Mutations in a minibinder against a Corallococcus H-type lectin domain

A binder at this site must cover exposed hydrophobic side chains on the target's β-strands while accommodating the charged groups around them. Proline, valine and tyrosine offer surface to bury, but arginines, aspartates and a glutamate lie close by and need either polar partners or access to water. The target is an H-type lectin domain-containing protein from Corallococcus, and the binder is a 76-residue minibinder. All structures and binding effects described here are computed, and none is measured.

Target sequence: MADVNPNEIRSSKDVPNIPVGESNRIVEAGGLTIRMGTIYAGGVTAANSPRVIPVRFGKRFASPPAVHLAVVSFDISGSSHRLGMSVMEVYDDSCVIHVSTWADTVIHGVWANWMAIGG

Starting binder sequence: MRRRNGRLVEAVEIKGSSEALIAIAIDIIKKENYKNAEYYEGDNLIDFFADKDDDSFLEIVVDKKKGKLYKQAYEN

This is the structural model for those sequences.
Amino acid sequence: MADVNPNEIRSSKDVPNIPVGESNRIVEAGGLTIRMGTIYAGGVTAANSPRVIPVRFGKRFASPPAVHLAVVSFDISGSSHRLGMSVMEVYDDSCVIHVSTWADTVIHGVWANWMAIGG
Amino acid sequence: MRRRNGRLVEAVEIKGSSEALIAIAIDIIKKENYKNAEYYEGDNLIDFFADKDDDSFLEIVVDKKKGKLYKQAYEN
């Protein structure tokens, strides 16, 4: 039995560009558009860091927008709470976020809001 | 939520052309016996998701512009 073949892989064209469980808001003012949503990452350790999270804005900006992240909550163990969270690549329709840790720290979960601002 | 809460057990980065990386992503899914595979494709990123028979799942992110593939395998 083939568990995967080209005929069994669903195209994303019929699926919303925003992962289930994320908050999505659209604000337009003075030629700017603000798109918002959430991300989640868990199970991050030094050995497997970083976790790479793609974010799709749900529209194409005229040029790569400004992207801000805000941590909402986290569940972290270890001798210290070592959380790295960075916007690594920003494209006109998407960005790549890294969630990282080091040493003995384990990120069991982190929830964050993202906000993309541009024209 | 497609992105599930699980323990990241493997993280691999591969460089290549977009065409090669997409082929590698499909090959990983097939050779490692993942099921229910789906993908979300935009102009710059492709995000593959797949499950196994047990509590394991996979996400592969292909950054077409950077020419990078990120394999992220999880266990519940």

Each variant is made from the running best, initially the starting binder, and compared with it. Mutations always refer to the binder.

Variant 1. N44T changes a loop asparagine that rests against target Y91 and hydrogen-bonds to target D92 and D93. With this mutation, the complex is predicted to form less readily. Threonine still meets Y91 but bonds to neither aspartate, and neighbouring binder L45 loses its own contact with Y91. The shorter, β-branched side chain probably cannot place a donor near this acidic loop. N44 is retained.

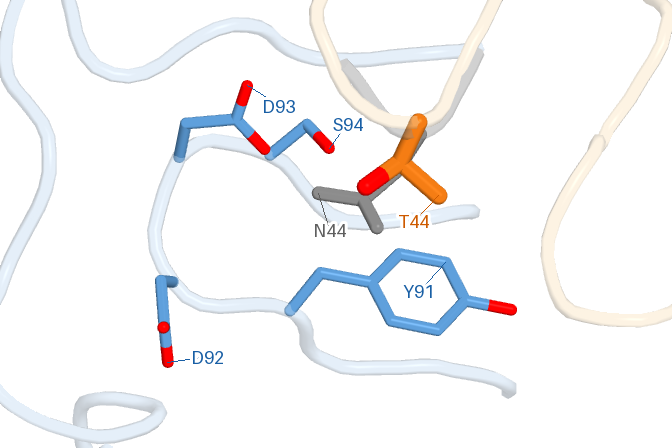
N44T beside target Y91, D92 and D93, with the old side chain in gray, the new one in orange and target residues in blue. Throughout, dashed lines are the polar contacts of just the one model drawn; the text counts only contacts that most of the models share.

Variant 2. E10K reverses a charge in the binder's first strand, at a position with no persistent target contact. The modelled complex seems more tightly bound. Lysine has no persistent partner either, but the surrounding segment rearranges: binder M1 meets target P16, the backbone of binder G6 bonds to target R51, and binder R7 meets target G43. Binder R3 also leaves the vicinity of the like-charged R51. The benefit appears indirect, and the contacts do not establish its cause. E10K is carried forward.

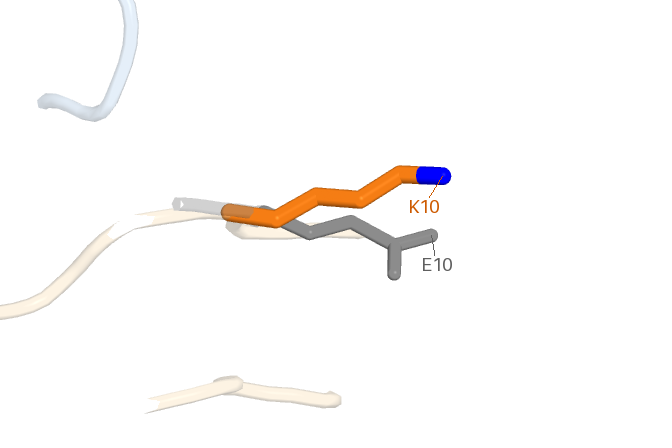
E10K, with no target residue close enough to be drawn.

Variant 3. D47Y replaces a third-strand aspartate that lies against target P54. Relative to the running best, it greatly weakens the predicted association. Tyrosine keeps P54 and reaches target I18, but the binder moves. Although binder E59 gains a salt bridge to target R51, the contacts just acquired by binder M1, G6 and R7 disappear. The ring may be too bulky here, and it removes a negative charge near target R56. D47 stays.

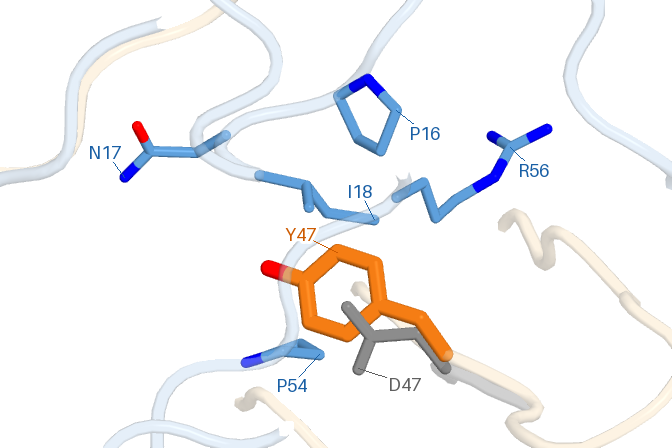
D47Y with target P16, N17, I18, P54 and R56.

Variant 4. E59L alters a fourth-strand glutamate that only grazes target P54. The models suggest that this renders the binder far less potent at binding the target. Leucine finds target I18, while binder M1 loses target P16 and binder G6 loses its bond to target R51. Since variant 3 shows that E59 can pair with R51, its charge may be worth more than an added hydrophobic contact. The mutation is discarded.

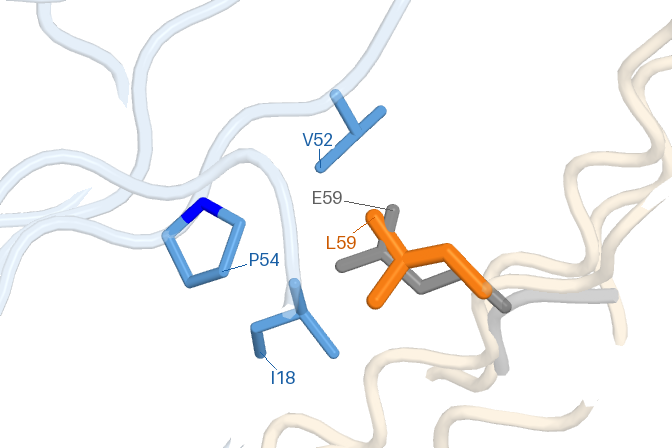
E59L with target I18, V52 and P54.

Variant 5. K65Y exchanges a loop lysine that lies along target Y91. Introducing it sharply decreases the predicted affinity. The new ring also contacts Y91, but the binder is displaced, binder N44 loses its bond to target D92, and binder R3 again approaches target R51. A flexible cation plausibly suits Y91 and the acidic residues around it better than a rigid ring does. K65 is kept.

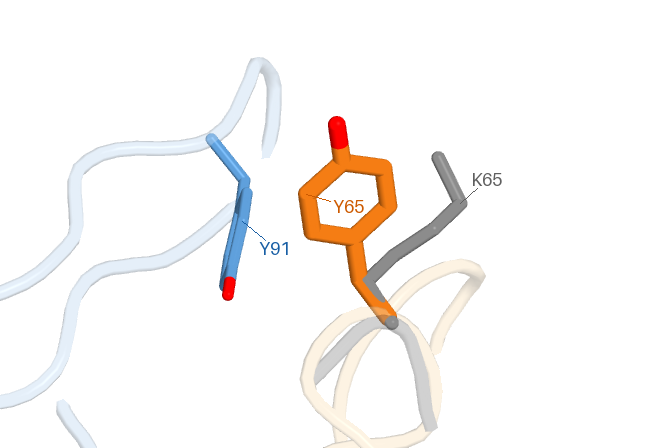
K65Y beside target Y91, with the old binder superposed on the new pose.

Variant 6. L8V shortens a first-strand leucine that contacts target N48 and R51 and shares a main-chain hydrogen bond with target G42. The modelled complex suggests that this loosens binding. Valine still touches R51 and its backbone bonds to N48, but the G42 bond and the packing against N48 are gone, and the binder repositions. Leucine's extra reach probably helps seat this strand. L8 remains.

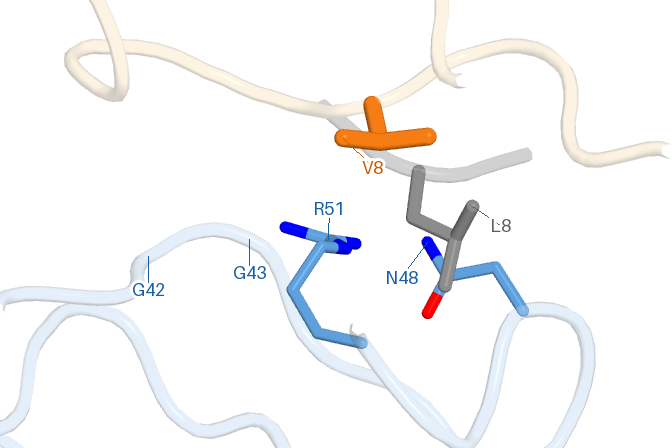
L8V with target G42, G43, N48 and R51.

Variant 7. E38A truncates a second-strand glutamate that hydrogen-bonds to target S12. The resulting complex is expected to form less readily. The binder settles differently, with A38 and binder Y40 against target I18, and binder Y39 gives up a main-chain bond to target R10. The new nonpolar contacts apparently do not make up for the lost polar ones along this loop. E38 is retained.

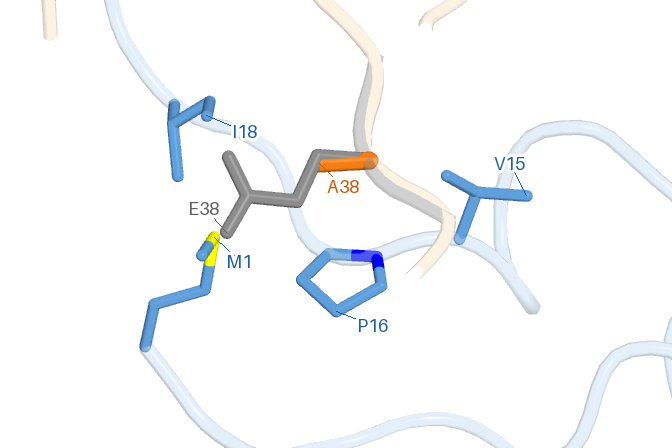
E38A with target M1, V15, P16 and I18, the old binder being superposed on the new pose.

Variant 8. Y74L replaces a fifth-strand tyrosine that both lies against target R51 and hydrogen-bonds to it. The predicted complex seems much more tightly bound. Leucine keeps the nonpolar contact, while binder E59 forms a salt bridge with R51 and binder Q72 closes against it. Binder G6 releases R51, binder M1 leaves target P16, and binder R7 moves from target G43 to G42. Removing the ring may let the arginine take a charged partner while leucine still shelters its aliphatic stem. Y74L joins E10K in the running best.

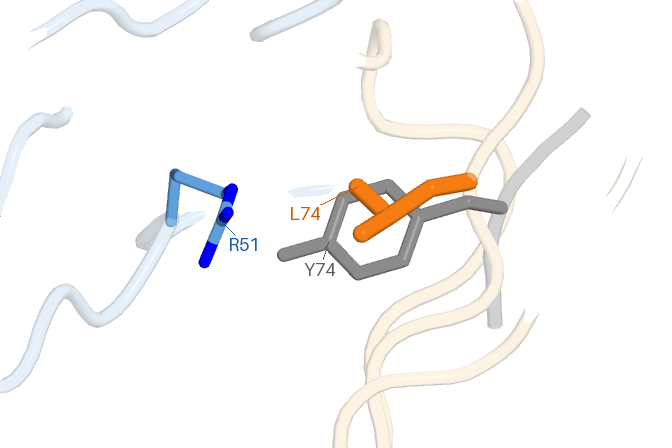
Y74L beside target R51.

Variant 9. N44H revisits the loop asparagine, whose only steady contact in the running best is now target Y91. The mutation does not appreciably alter the predicted association. Histidine maintains that contact and hydrogen-bonds to target D92. Binder D43 gains a backbone bond to target D93 but comes near the like charge of D92. Taken with N44T, this suggests that the position suits a polar side chain able to reach the aspartates. The running best keeps N44.

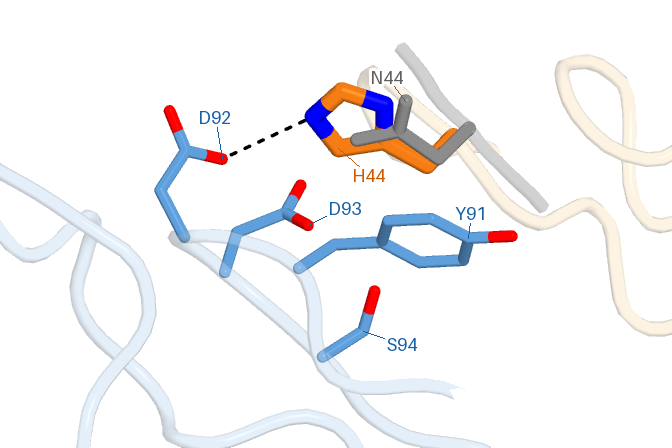
N44H with target Y91, D92, D93 and S94.

Variant 10. D63Q lengthens and neutralizes a fourth-strand aspartate that contacts and hydrogen-bonds to target Y91. The binder is predicted to become far less potent at binding the target. Glutamine preserves the hydrogen bond but leans on target V96 instead. The binder shifts, and its first strand loses contacts with target G42 and N48. A hydrogen bond alone is evidently insufficient, so aspartate's short reach or its charge probably matters. D63 stays.

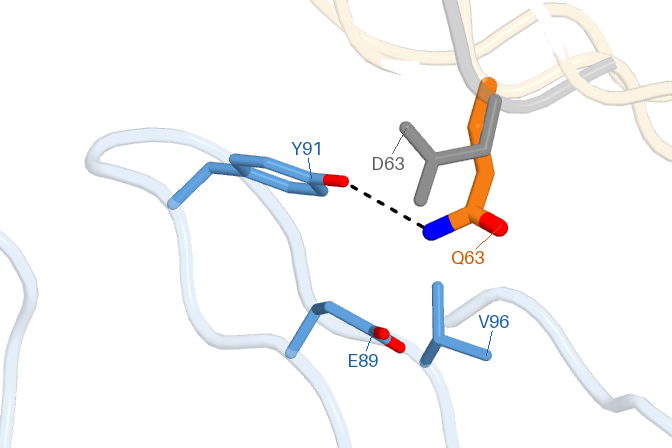
D63Q with target E89, Y91 and V96.

Variant 11. I46P puts proline in the third strand, in place of an isoleucine that only brushes target R56. The predicted affinity falls steeply. No reliable bound arrangement emerges, so new contacts cannot be assigned. Proline lacks an amide hydrogen and restricts the backbone, which likely distorts the strand that presents binder L45 and D47. The mutation is dropped.

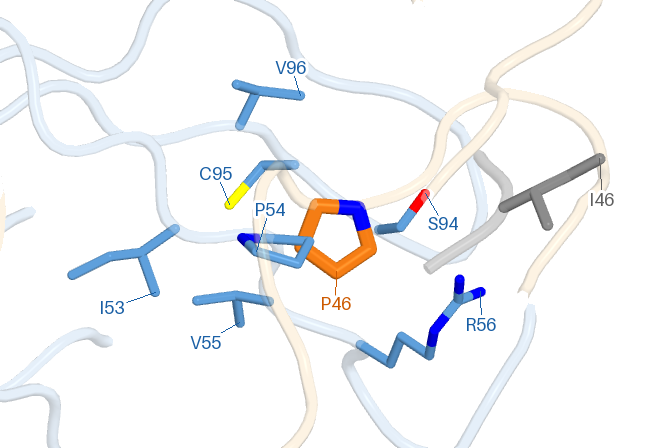
I46P superposed on the earlier design's pose, near target P54, V55, R56 and S94.

Variant 12. D63L substitutes a nonpolar residue of similar size for the aspartate bonded to target Y91. Modelling suggests that it greatly loosens binding. The binder's placement is again too uncertain to interpret. Leucine cannot hydrogen-bond to the tyrosine hydroxyl, and together with D63Q the result points to a need for a short, acidic acceptor. D63 is kept.

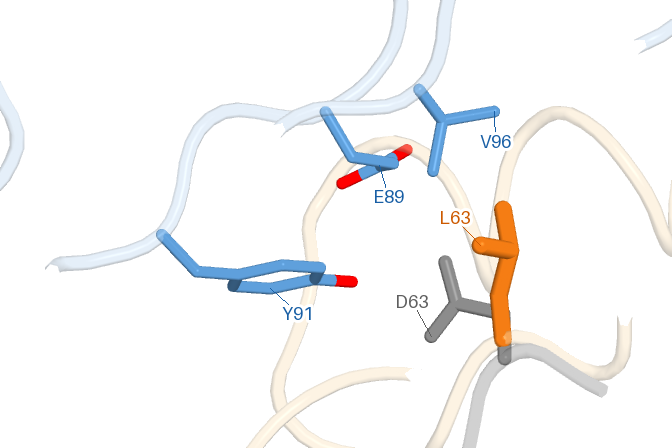
D63L superposed on the earlier design's pose, near target E89, Y91 and V96.

Variant 13. Y39V changes a second-strand tyrosine that lies across target I9, R10 and S11 and makes main-chain bonds with target R10 and S12. The complex is predicted to form about as readily. Valine retains only I9, and binder A37 loses its contacts with the same loop, whereas binder I29 gains target V4 and binder N44 bonds to target D92. These gains may offset the losses, or the loop contacts may contribute little. Y39 remains.

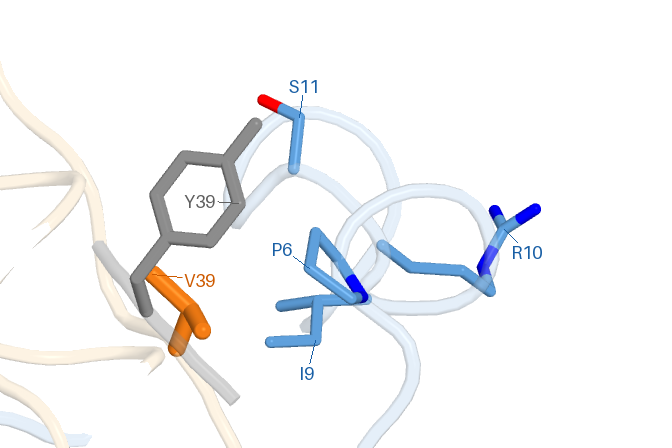
Y39V with target P6, I9, R10 and S11.

Variant 14. L74M replaces the leucine lying against target R51. The modelled complex seems about as tightly bound. Methionine also covers R51, although the binder moves: its G6 regains a backbone bond to that arginine, while its V9 and I26 lose target N48 and I9, respectively. A flexible nonpolar chain appears able to do leucine's job. L74 is retained.

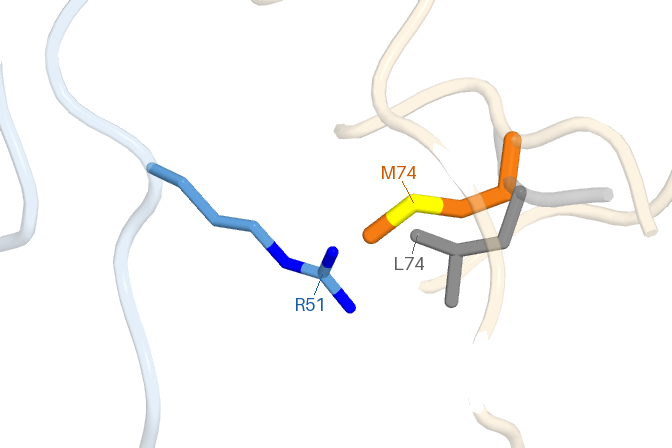
L74M beside target R51.

Variant 15. L74T places a small polar residue at the same contact with target R51. Relative to the running best, the predicted association is much weaker. Threonine scarcely reaches the arginine, and the binder's first strand loses contacts with target G42 and N48. The substitutions at this position together suggest a need for nonpolar reach without the bulk of tyrosine. L74 stays.

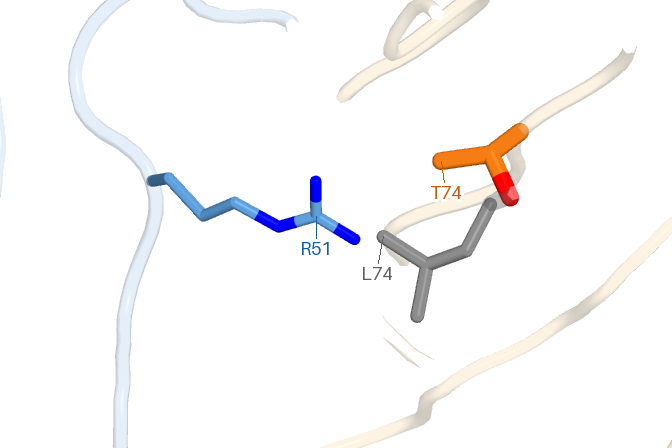
L74T beside target R51.

Variant 16. F48M exchanges a third-strand phenylalanine that contacts target I9. According to the models, this renders the binder more potent at binding the target. Methionine makes only glancing contact with I9, and binder L45 loses a backbone bond to target R56, so the contacts do not explain the gain. Altered packing within the binder is one possibility. F48M is carried forward.

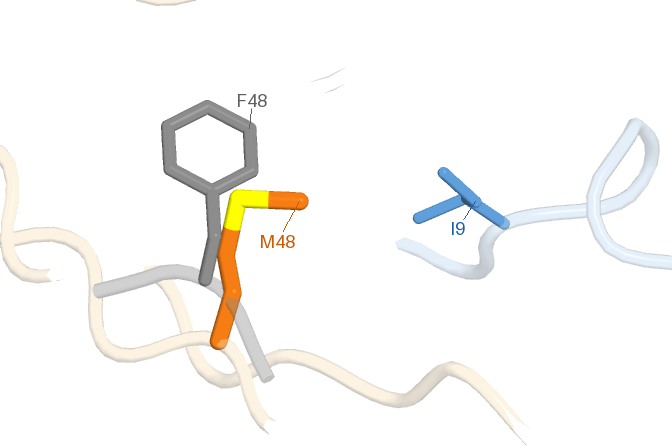
F48M beside target I9.

Variant 17. L45F enlarges a third-strand leucine nestled among target P54, Y91, S94 and V96. Introducing it strongly decreases the computed affinity. Phenylalanine keeps the other contacts but misses V96, while binder D63 no longer lies against Y91 and binder L8 loses a backbone bond to target N48. The ring probably fits this hollow poorly and disturbs its neighbours. L45 is kept.

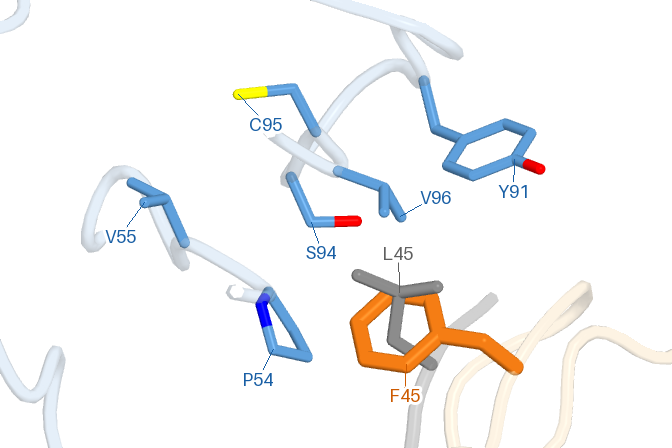
L45F with target P54, Y91, S94 and V96.

Variant 18. E38L replaces the second-strand glutamate, which now only skims target R10. The modelled complex suggests that binding loosens greatly. Leucine finds no lasting partner and the binder is displaced, bringing its D63 near the like-charged target E89 and pulling its Q72 from its packing against target R51. As with E38A, removing an acid near target R10 and K13 may cost electrostatic attraction, though the direct contacts explain little. E38 remains.

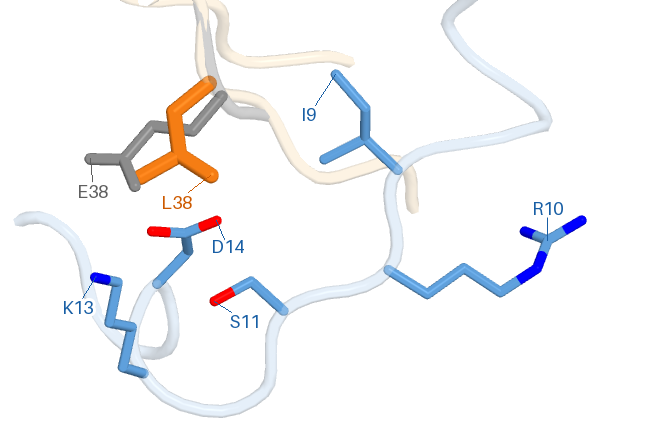
E38L with target R10, S11, K13 and D14.

The overall best is variant 16, which carries E10K+Y74L+F48M. It is predicted to bind much more strongly than the starting binder, and its interface is modelled with confidence.

Final binder sequence: MRRRNGRLVKAVEIKGSSEALIAIAIDIIKKENYKNAEYYEGDNLIDMFADKDDDSFLEIVVDKKKGKLYKQALEN

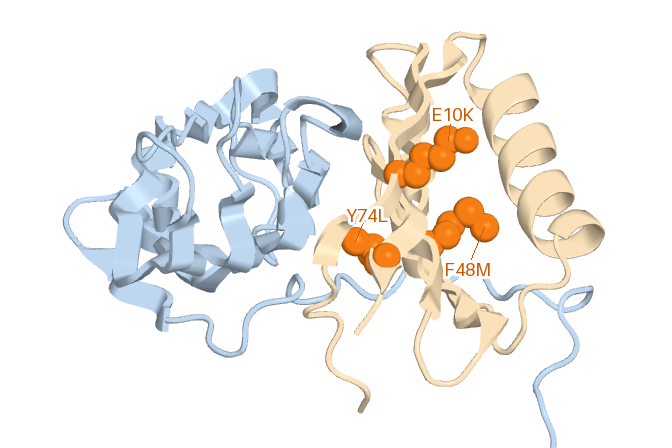
The final complex, with the target in pale blue, the binder in pale orange and the side chains that differ from the start as orange spheres.

The predictions favor a closely fitted nonpolar centre with polar groups around it. Leucine at binder position 45 suits the hollow formed by target P54, Y91, S94 and V96, with binder V61 also covering P54. Around target Y91, the models prefer aspartate at 63, lysine at 65, and asparagine or histidine at 44, facing target D92 and D93. In the final model, binder D47 forms a salt bridge with target R56. Binder D43 and K66 pair likewise with target R60 and E89, although neither is tested by mutation.

Target R51 is the other focus. The predictions favor surrounding it with leucine or methionine at binder position 74, glutamate at 59 and leucine at 8, whose backbone also bonds to target G42 and N48; binder Q72 adds a hydrogen bond to R51. Lysine at 10 and methionine at 48 are favored despite little direct contact, and position 39 tolerates valine. The changes to avoid, on these predictions, are aromatic rings at 45, 47, 65 and 74, short β-branched residues at 8, 44 and 74, proline at 46, and loss of the acids at 38, 47, 59 and 63.